# Questions at the DUF4019 Interface: Eighteen Side-Chain ProblemsThis site poses a mixed chemical problem. The target, a DUF4019 domain-containing protein from Gammaproteobacteria, offers a broad nonpolar surface interrupted by polar groups and edged with positive charge. A binder must cover the first, satisfy the second and answer the third. All structures here are computed models, and every binding outcome is inferred from them; nothing has been measured.

Target sequence: MSHAKTWLQVVDAGNYSESWEKAAPFFQSQLSQANWDAALTKARSPLGALVSRIKLSSKAYSSLPGVDDGEYLIIQFQTDFKNKKNVTETLTLSKTEETWLPIGYFIR

Starting binder, a 90-residue minibinder: MKKEMKKILKEAFKVAEEPDEDVEEAFKLFIENPKSYKFVLFNIYAFALGSKENKLKRIKGLGEGTEEEREKLKKIFNEKLGKLDELLKQ

Backbone model:
Amino acid sequence: MSHAKTWLQVVDAGNYSESWEKAAPFFQSQLSQANWDAALTKARSPLGALVSRIKLSSKAYSSLPGVDDGEYLIIQFQTDFKNKKNVTETLTLSKTEETWLPIGYFIR
Amino acid sequence: MKKEMKKILKEAFKVAEEPDEDVEEAFKLFIENPKSYKFVLFNIYAFALGSKENKLKRIKGLGEGTEEEREKLKKIFNEKLGKLDELLKQ
């Protein structure tokens, strides 16, 4: 959980290039840093500042499609932003080299 | 090739029980890079799984009773990943 909060604080601050640098190798292998920065700028800029973030669920998995078996967490949040309420954030973490690093982030 | 890959993504959104008109908007910058389609599928899967877990938890507290649904979703998304891999070889 603390790894998720720390990484989301980087994203909330608009430091999208940094959020890519702090993600797992799987995440980095799927996207260039530039594409990630552009995608998050488009997705987050219209939303405005964070108002609240409430964890809906945190569930562990040993197997997910497209990755090797391992230790994964899928965490969902209900998040309000200044310009949009009731947004769902989905963050997927992998235990990589004894630390939890993002392998996915989807905001809807 | 892009048309077929977009179809795979639209099907994935339908499995996630989401309107498919959002596919292009949500992933606009990613559809210019075919390798990013696998990342998109992965995130749709994570969203779909999390949404199902949240719904079941609220209704009846079914939690671990959703293992069959998890395996069903995993099979569907592995099949779509396989189709995407074949298209990327062309």
């Amino acid at each position: 959980m603390s790894h998720a909060k720390t990484w989301l604080q980087v994203v909330d601050a608009g430091n999208y290039s940094e959020s890519w640098e702090k993600a797992a190798p799987f995440f980095q292998s799927q996207l260039s840093q530039a594409n990630w920065d552009a995608a998050l700028t488009k997705a987050r800029s219209p939303l405005g500042a964070l108002v609240s973030r409430i964890k809906l669920s945190s569930k562990a998995y040993s197997s997910l499609p497209g990755v090797d078996d391992g230790e994964y967490l899928i965490i969902q949040f209900q998040t309000d932003f200044k310009n949009k309420k009731n947004v769902t954030e989905t963050l997927t973490l992998s235990k990589t080299e004894e630390t939890w690093l993002p392998i996915g982030y989807f905001i809807r | 090739m892009k048309k077929e890959m977009k179809k795979i993504l639209k099907e994935a959104f339908k499995v996630a029980e989401e309107p498919d008109e959002d596919v292009e908007e949500a992933f606009k910058l990613f559809i210019e890079n075919p390798k990013s389609y696998k990342f998109v599928l992965f995130n749709i899967y994570a969203f779909a799984l999390g949404s199902k877990e949240n719904k079941l938890k609220r209704i009846k507290g079914l939690g671990e009773g959703t293992e069959e649904e998890r395996e069903k979703l995993k099979k569907i998304f592995n099949e779509k990943l396989g189709k995407l891999d074949e298209l990327l070889k062309q």

On the target, F26, F27, L31 and W36 come from helices and a loop, I74, I103 and F106 from strands, and L64 and P65 from another loop. K42, K59 and R108 supply the positive charge. The binder's helix 3 covers most of this surface, with helices 2 and 4 and a loop at the edges. The starting binder is the first baseline.

1. Problem: True or false: F39M/L49I, both on binder helix 3, would cost the binder some of its binding to the target.
Solution: False; binding is predicted to be retained, and the baseline stays. F39 touches target F27, Q30, L31, W36 and G104; M39 keeps only F27 and Q30, adding a backbone H-bond to Q30. I49 still meets Y61, as L49 did. Both replacements are nonpolar, which probably helps the surface tolerate them.

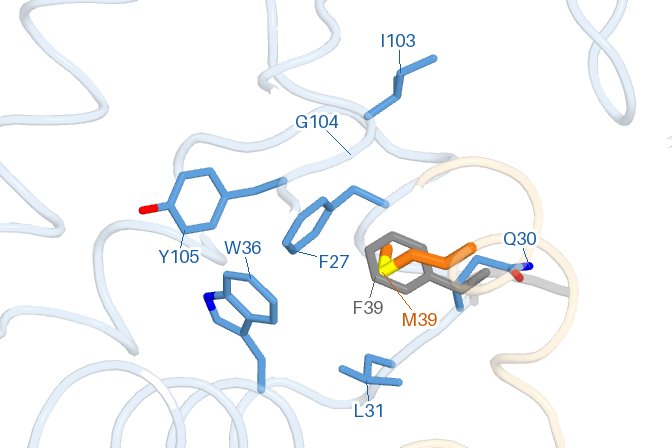
F39M on the binder, with target F27, Q30, L31, W36, I103, G104 and Y105; old side chain gray, new one orange, target residues blue. Here and below, any dashes link polar atoms that lie close in one sampled model; the text goes by what most predictions agree on, which may be fewer bonds.

2. Problem: Is E18Q/P19R, in the loop before binder helix 2, a neutral change as far as binding goes?
Solution: Yes, it is predicted neutral, and the baseline stays. E18 forms a salt bridge with target R108; Q18 keeps an H-bond to it. R19, however, brings a like charge near R108. The retained H-bond may offset part of the lost charge pairing.

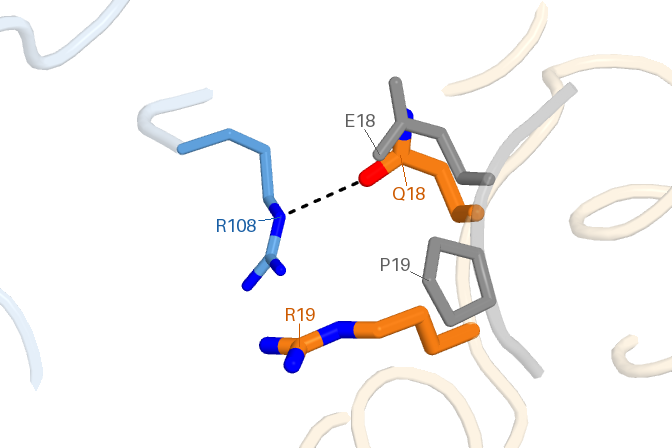
E18Q and P19R on the binder, near target R108.

3. Problem: Classify the effect of D22W/F39V/G63W on interface affinity: enhancing, neutral, or detrimental? The sites are on helix 2, helix 3 and a loop.
Solution: Detrimental, by a large predicted margin; the baseline stays. D22 has a salt bridge with target R108, and F39 covers the F27/W36 region, while G63 has no steady contact. The model finds no dependable placement for the mutant, so its new contacts can't be read. Losing the D22 charge and shrinking F39 are plausible contributors, but the step doesn't separate them.

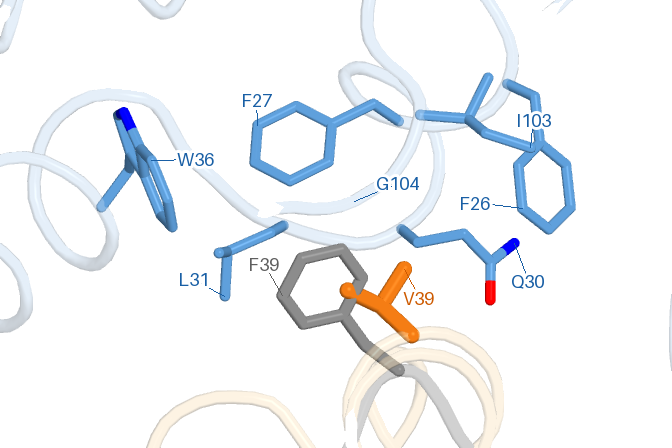
F39V on the binder, with target F26, F27, Q30, L31, W36, I103 and G104.

4. Problem: True or false: K35N/Y45H/A46Q, all on helix 3, would cost the binder some of its binding to the target.
Solution: True, binding is predicted to be lost, and the baseline stays. Y45 rests against target L64 and P65, A46 against I74, and K35 only grazes Q30. The mutant's pose is too uncertain to show what replaces these contacts. More polar side chains at 45 and 46 probably suit the nonpolar neighbors less well.

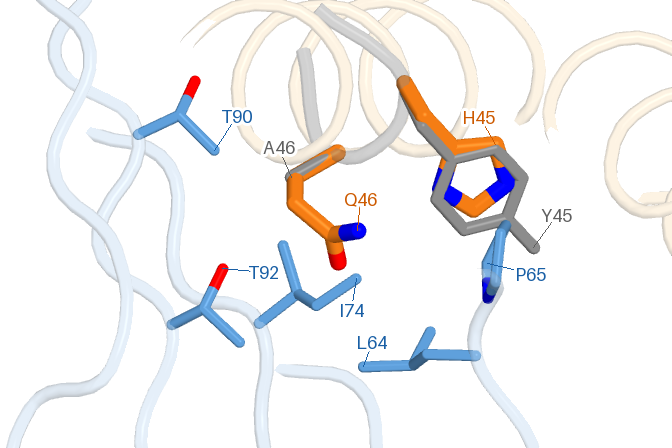
A46Q and Y45H on the binder, with target L64, P65, I74, T90 and T92.

5. Problem: Is E18Q/F47L, pairing the loop with helix 3, a neutral change as far as binding goes?
Solution: Yes, predicted neutral; the baseline stays. Q18 again trades a salt bridge with R108 for an H-bond. F47 contacts target T88 and F106 and makes a backbone H-bond to Q76; L47 loses that bond but touches T90 and F106. F39 also loses L31, W36 and G104, while L29 gains L31, E32 an H-bond to N35, and K38 a contact with G66. These gains may balance the losses.

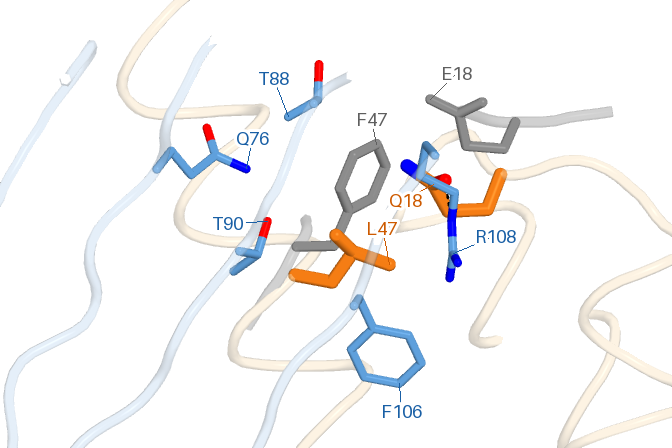
F47L and E18Q on the binder, with target Q76, T88, T90, F106 and R108.

6. Problem: Classify the effect of F13M/R70I, on helices 1 and 4, on interface affinity: enhancing, neutral, or detrimental?
Solution: Neutral, by prediction, so the baseline stays. F13 loses its contact with target F106, and R70 its contact with Y61, along with K74's contacts to S63 and P65. In return, L29 reaches A39 and L49 reaches I74. I70 also removes a like charge near K59, which may offset some of the loss.

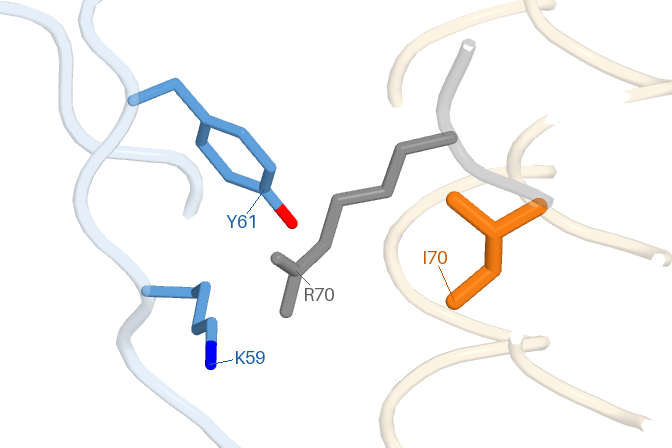
R70I on the binder, near target K59 and Y61.

7. Problem: True or false: F27I/F39Y/Y45I, on helices 2 and 3, would cost the binder some of its binding to the target.
Solution: True, a predicted loss; the baseline stays. Binder F27 has no steady target contact, but F39 covers target F27, Q30, L31, W36 and G104, and Y45 covers L64 and P65. The mutant's placement is unsettled. One possibility is that the added hydroxyl of Y39 fits poorly in a largely nonpolar area, though the other mutations may matter as much.

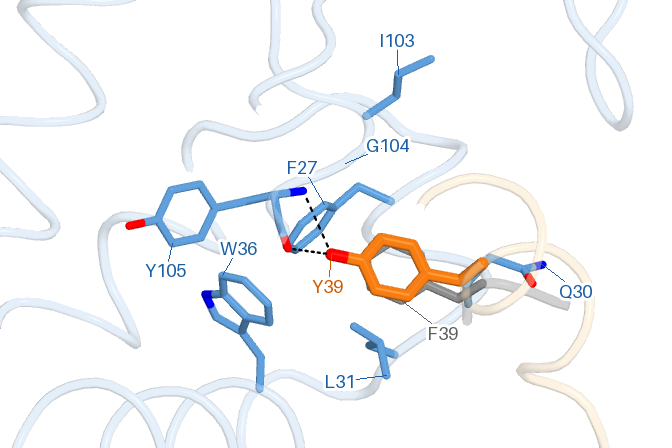
F39Y on the binder, with target F27, Q30, L31, W36, I103, G104 and Y105.

8. Problem: Is F47L/G50L/G63V, on helix 3 and a loop, a neutral change as far as binding goes?
Solution: No, it is predicted to be strongly detrimental, and the baseline stays. F47 meets target T88 and F106, G50 only grazes Q76, and G63 has no steady contact. No reliable mutant pose emerges. F47L was tolerated beside E18Q, so it doesn't readily explain the loss; the contacts leave the cause open.

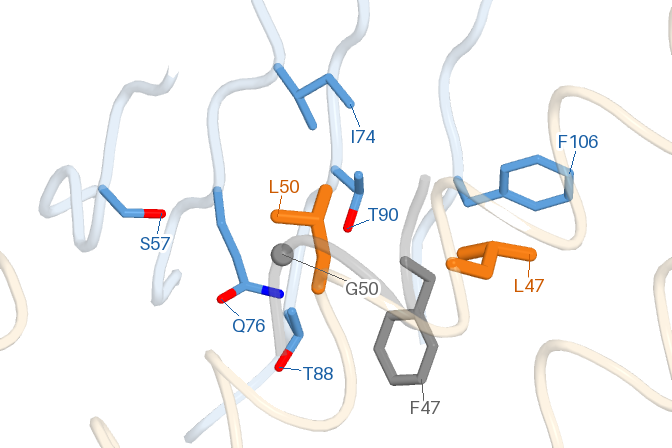
F47L and G50L on the binder, with target S57, I74, Q76, T88, T90 and F106.

9. Problem: Classify the effect of S36R/L49F, both on helix 3, on interface affinity: enhancing, neutral, or detrimental?
Solution: Detrimental, with a large predicted loss; the baseline stays. S36 lies at the margin of target Q30 and L31, and L49 touches Y61. The model can't place the mutant with confidence. Both new side chains are larger, so crowding is a reasonable but unproven explanation.

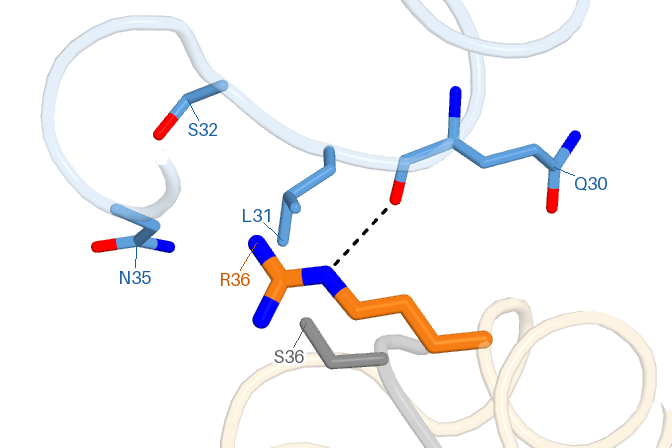
S36R on the binder, with target Q30, L31, S32 and N35.

10. Problem: True or false: E18L/G50I, in the loop and on helix 3, would cost the binder some of its binding to the target.
Solution: False; it is predicted to gain binding, and this design becomes the baseline. L18 gives up the salt bridge with R108 but contacts F106 and R108. I50 touches S57, I74 and Q76, where G50 had only grazed Q76. F42 also gains F26 and V67, though Y45 loses L64 and F47 its backbone H-bond to Q76. Added nonpolar contact probably helps, but the two mutations aren't tested apart.

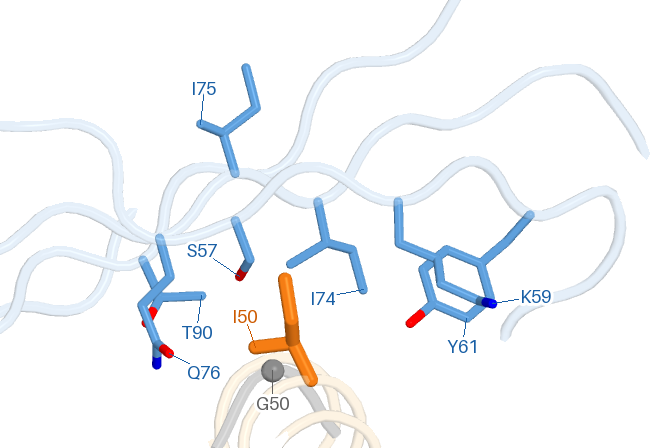
G50I on the binder, with target S57, K59, Y61, I74, I75, Q76 and T90.

11. Problem: Is N33E/F42L, in a loop and on helix 3, a neutral change as far as binding goes?
Solution: No, it's beneficial by prediction, and both mutations enter the baseline. N33 contacts and H-bonds to target N35; E33 keeps that and adds contacts with L31 and S32, with H-bonds to the side chain and backbone of S32. L42 keeps F26, V67, T92 and I103 but loses L64. The wider H-bonding at 33 may help, though the pair shares the credit.

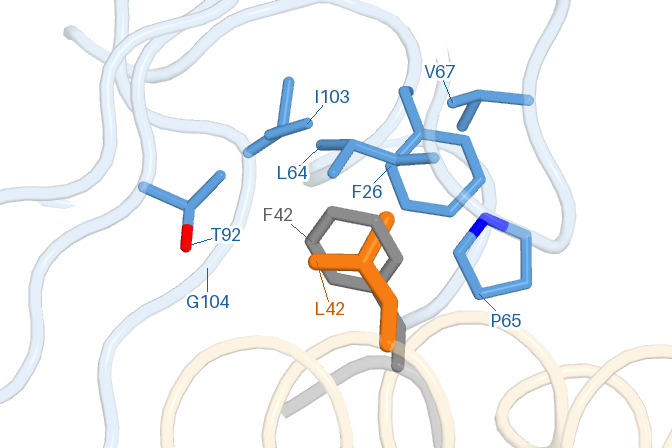
F42L on the binder, with target F26, L64, P65, V67, T92, I103 and G104.

12. Problem: Classify the effect of E32K/K57R/K74Y, on helices 2, 3 and 4, on interface affinity: enhancing, neutral, or detrimental?
Solution: Enhancing, by prediction; all three mutations join the baseline. K74 has an H-bond to target S63 and a contact with P65, whereas Y74 touches S63, L64 and P65. K32 stays marginal near N35 and A38, R57 has no steady contact, and N78 loses P65. The aromatic ring of Y74 may suit the nonpolar L64/P65 surface, but no variant isolates it.

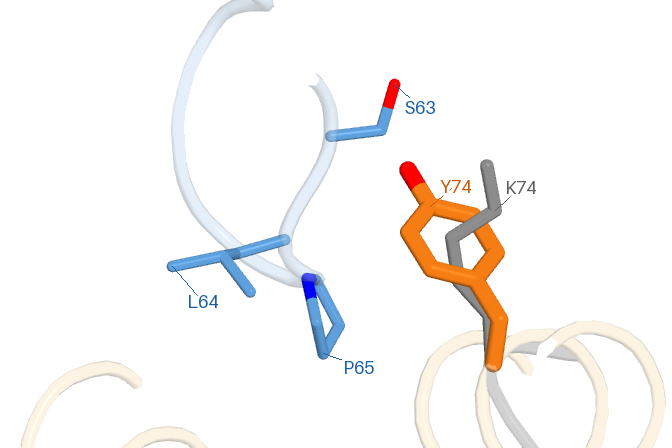
K74Y on the binder, with target S63, L64 and P65.

13. Problem: True or false: F47T/L49K, both on helix 3, would cost the binder some of its binding to the target.
Solution: True, binding is predicted to be lost, and the baseline stays. F47 now touches target T88, F106 and R108; T47 keeps F106 and gains an H-bond to T90. K49 still meets Y61, but R70 no longer does. The smaller, more polar T47 probably gives up useful nonpolar contact.

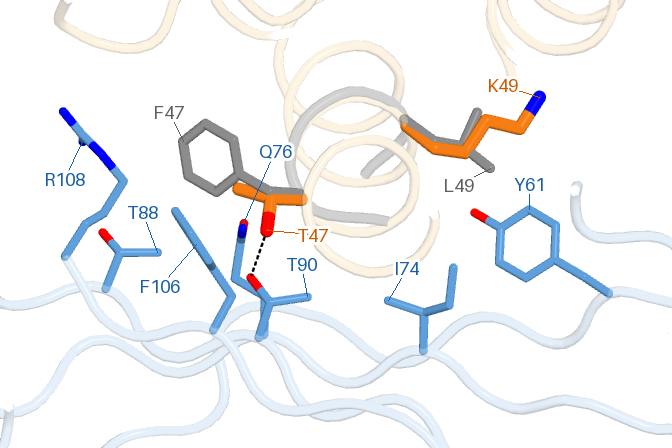
F47T and L49K on the binder, with target Y61, I74, Q76, T88, T90, F106 and R108.

14. Problem: Is F39I/A46H/E53D, all on helix 3, a neutral change as far as binding goes?
Solution: No, it's detrimental, by a large predicted margin, and the baseline stays. I39 keeps target F27 and Q30 and gains F26, but loses L31, W36, I103, G104 and the backbone H-bond to Q30. H46 keeps I74 and adds contact and an H-bond with T92. D53 loses E53's salt bridge with K59 and H-bond to Y61. Nearby, K35 and K38 lose backbone H-bonds to Q30, and S36 loses L31. The smaller, non-aromatic I39 may cover the area less fully.

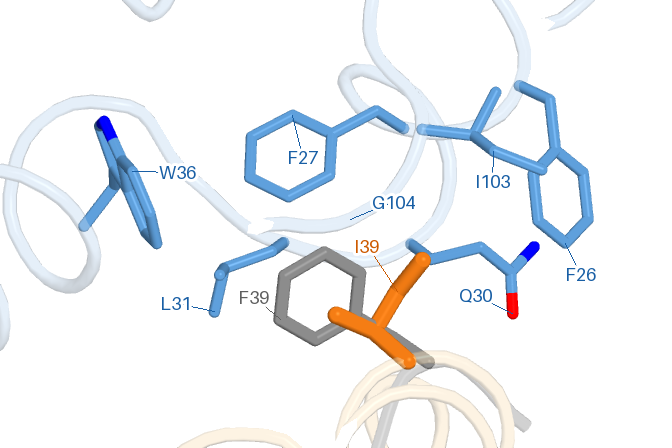
F39I on the binder, with target F26, F27, Q30, L31, W36, I103 and G104.

15. Problem: Classify the effect of D22K/E33R/Y74S, on helix 2, a loop and helix 4, on interface affinity: enhancing, neutral, or detrimental?
Solution: Detrimental, by prediction; the baseline stays. K22 loses the salt bridge with target R108 and only grazes I107. R33 swaps contacts with L31, S32 and N35 for Q30 and L31, with an H-bond to the backbone of S29. S74 barely reaches P65. E25 also loses its salt bridge with K42. Two added positive charges probably suit this positively edged site poorly.

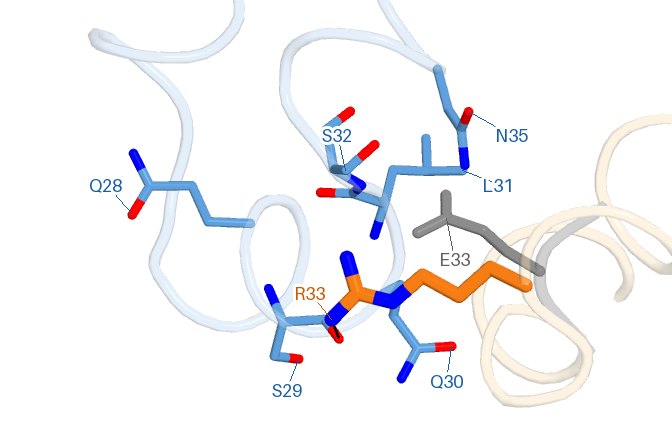
E33R on the binder, with target Q28, S29, Q30, L31, S32 and N35.

16. Problem: True or false: D22M/E53D, on helices 2 and 3, would cost the binder some of its binding to the target.
Solution: False; binding is predicted to be retained, and the baseline stays. M22 loses the salt bridge with target R108 but touches F106 and R108. D53 keeps its contact and salt bridge with K59, losing only the H-bond to Y61. Nonpolar contact by M22 may compensate for its lost charge.

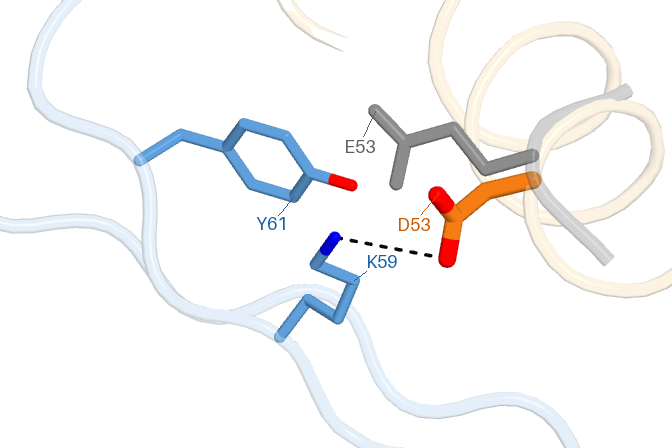
E53D on the binder, near target K59 and Y61.

17. Problem: Is L42T/F47D/I50H, all on helix 3, a neutral change as far as binding goes?
Solution: No, it is predicted to be detrimental, and the baseline stays. T42 trades target F26, V67, T92 and I103 for L64 and an H-bond to the backbone of P65. D47 gains a salt bridge with R108 and H-bonds to Q76 and T90; H50 gains H-bonds to S57 and Y61. F39 loses I103, and K35 loses Q30. The new polar bonds apparently don't repay the lost nonpolar character.

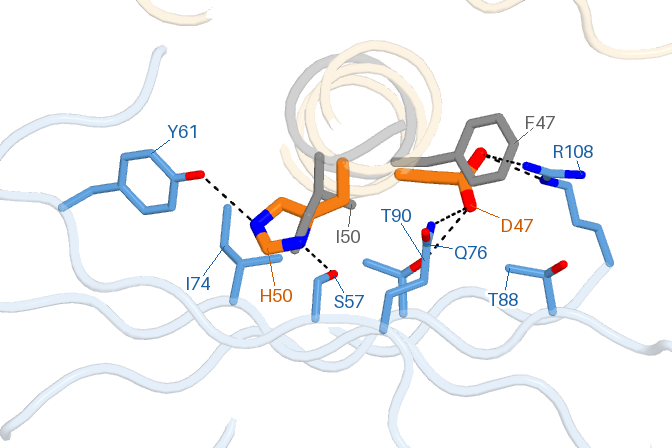
I50H and F47D on the binder, with target S57, Y61, I74, Q76, T88, T90 and R108.

18. Problem: Classify the effect of L18E/E25K/E33M, on helix 2 and the loops flanking it, on interface affinity: enhancing, neutral, or detrimental?
Solution: Detrimental, with a large predicted loss; the baseline stays. E18 barely reaches target R108. K25 replaces a salt bridge with K42 by a like charge near K84, and M33 keeps L31 but loses S32 and N35. L29 also loses L31. Reversing the charge at 25 is a likely contributor, though not an isolated one.

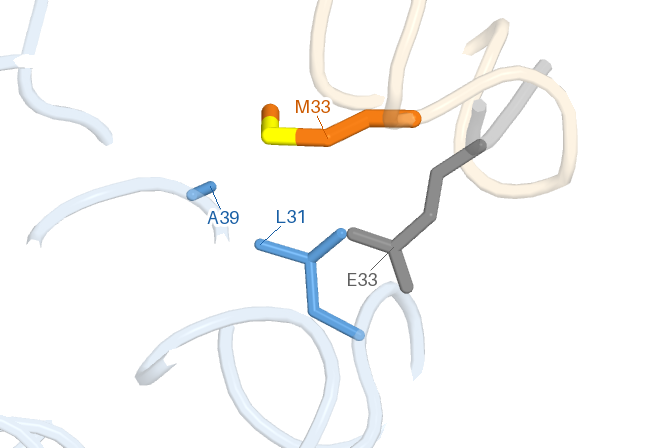
E33M on the binder, with target L31 and A39; the old binder is laid onto the new pose.

The overall best design is the baseline set at step 12, carrying E18L/G50I, N33E/F42L and E32K/K57R/K74Y. It is predicted to bind far better than the starting binder.

Final binder: MKKEMKKILKEAFKVAELPDEDVEEAFKLFIKEPKSYKFVLLNIYAFALISKENKLRRIKGLGEGTEEEREKLYKIFNEKLGKLDELLKQ

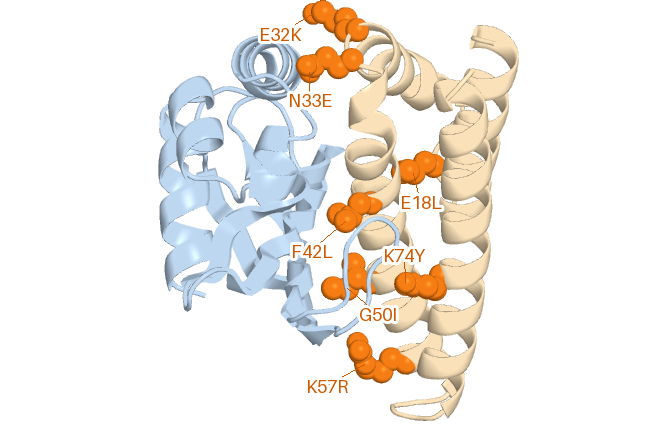
The whole final complex, target pale blue and binder pale orange, with side chains that differ from the start as orange spheres.

What does this target want from a binder? The predictions favor a nonpolar helix 3. F39 is the safest choice against F27, L31 and W36: M is tolerated, while V, Y and I appear only in losing combinations. At 42, L serves well against F26, V67 and I103. At 47, F is favored near T88 and F106; L gives mixed results, and T and D occur in losing steps. I50 suits S57, I74 and Q76, and small A46 suits I74.

At the edges, E25 pairs with K42 and E53 with K59, although D53 is tolerated in one step. E33 answers S32 and N35, Y74 covers L64 and P65, and L18 sits well beside F106 and R108. D22 pairs with R108, but M22 also holds up, so that charge isn't strictly required. The predictions advise against adding positive charge near K42 and R108, or trading helix 3's nonpolar contacts for polar ones. Most of these mutations were tried together, so each lesson about a single position remains provisional.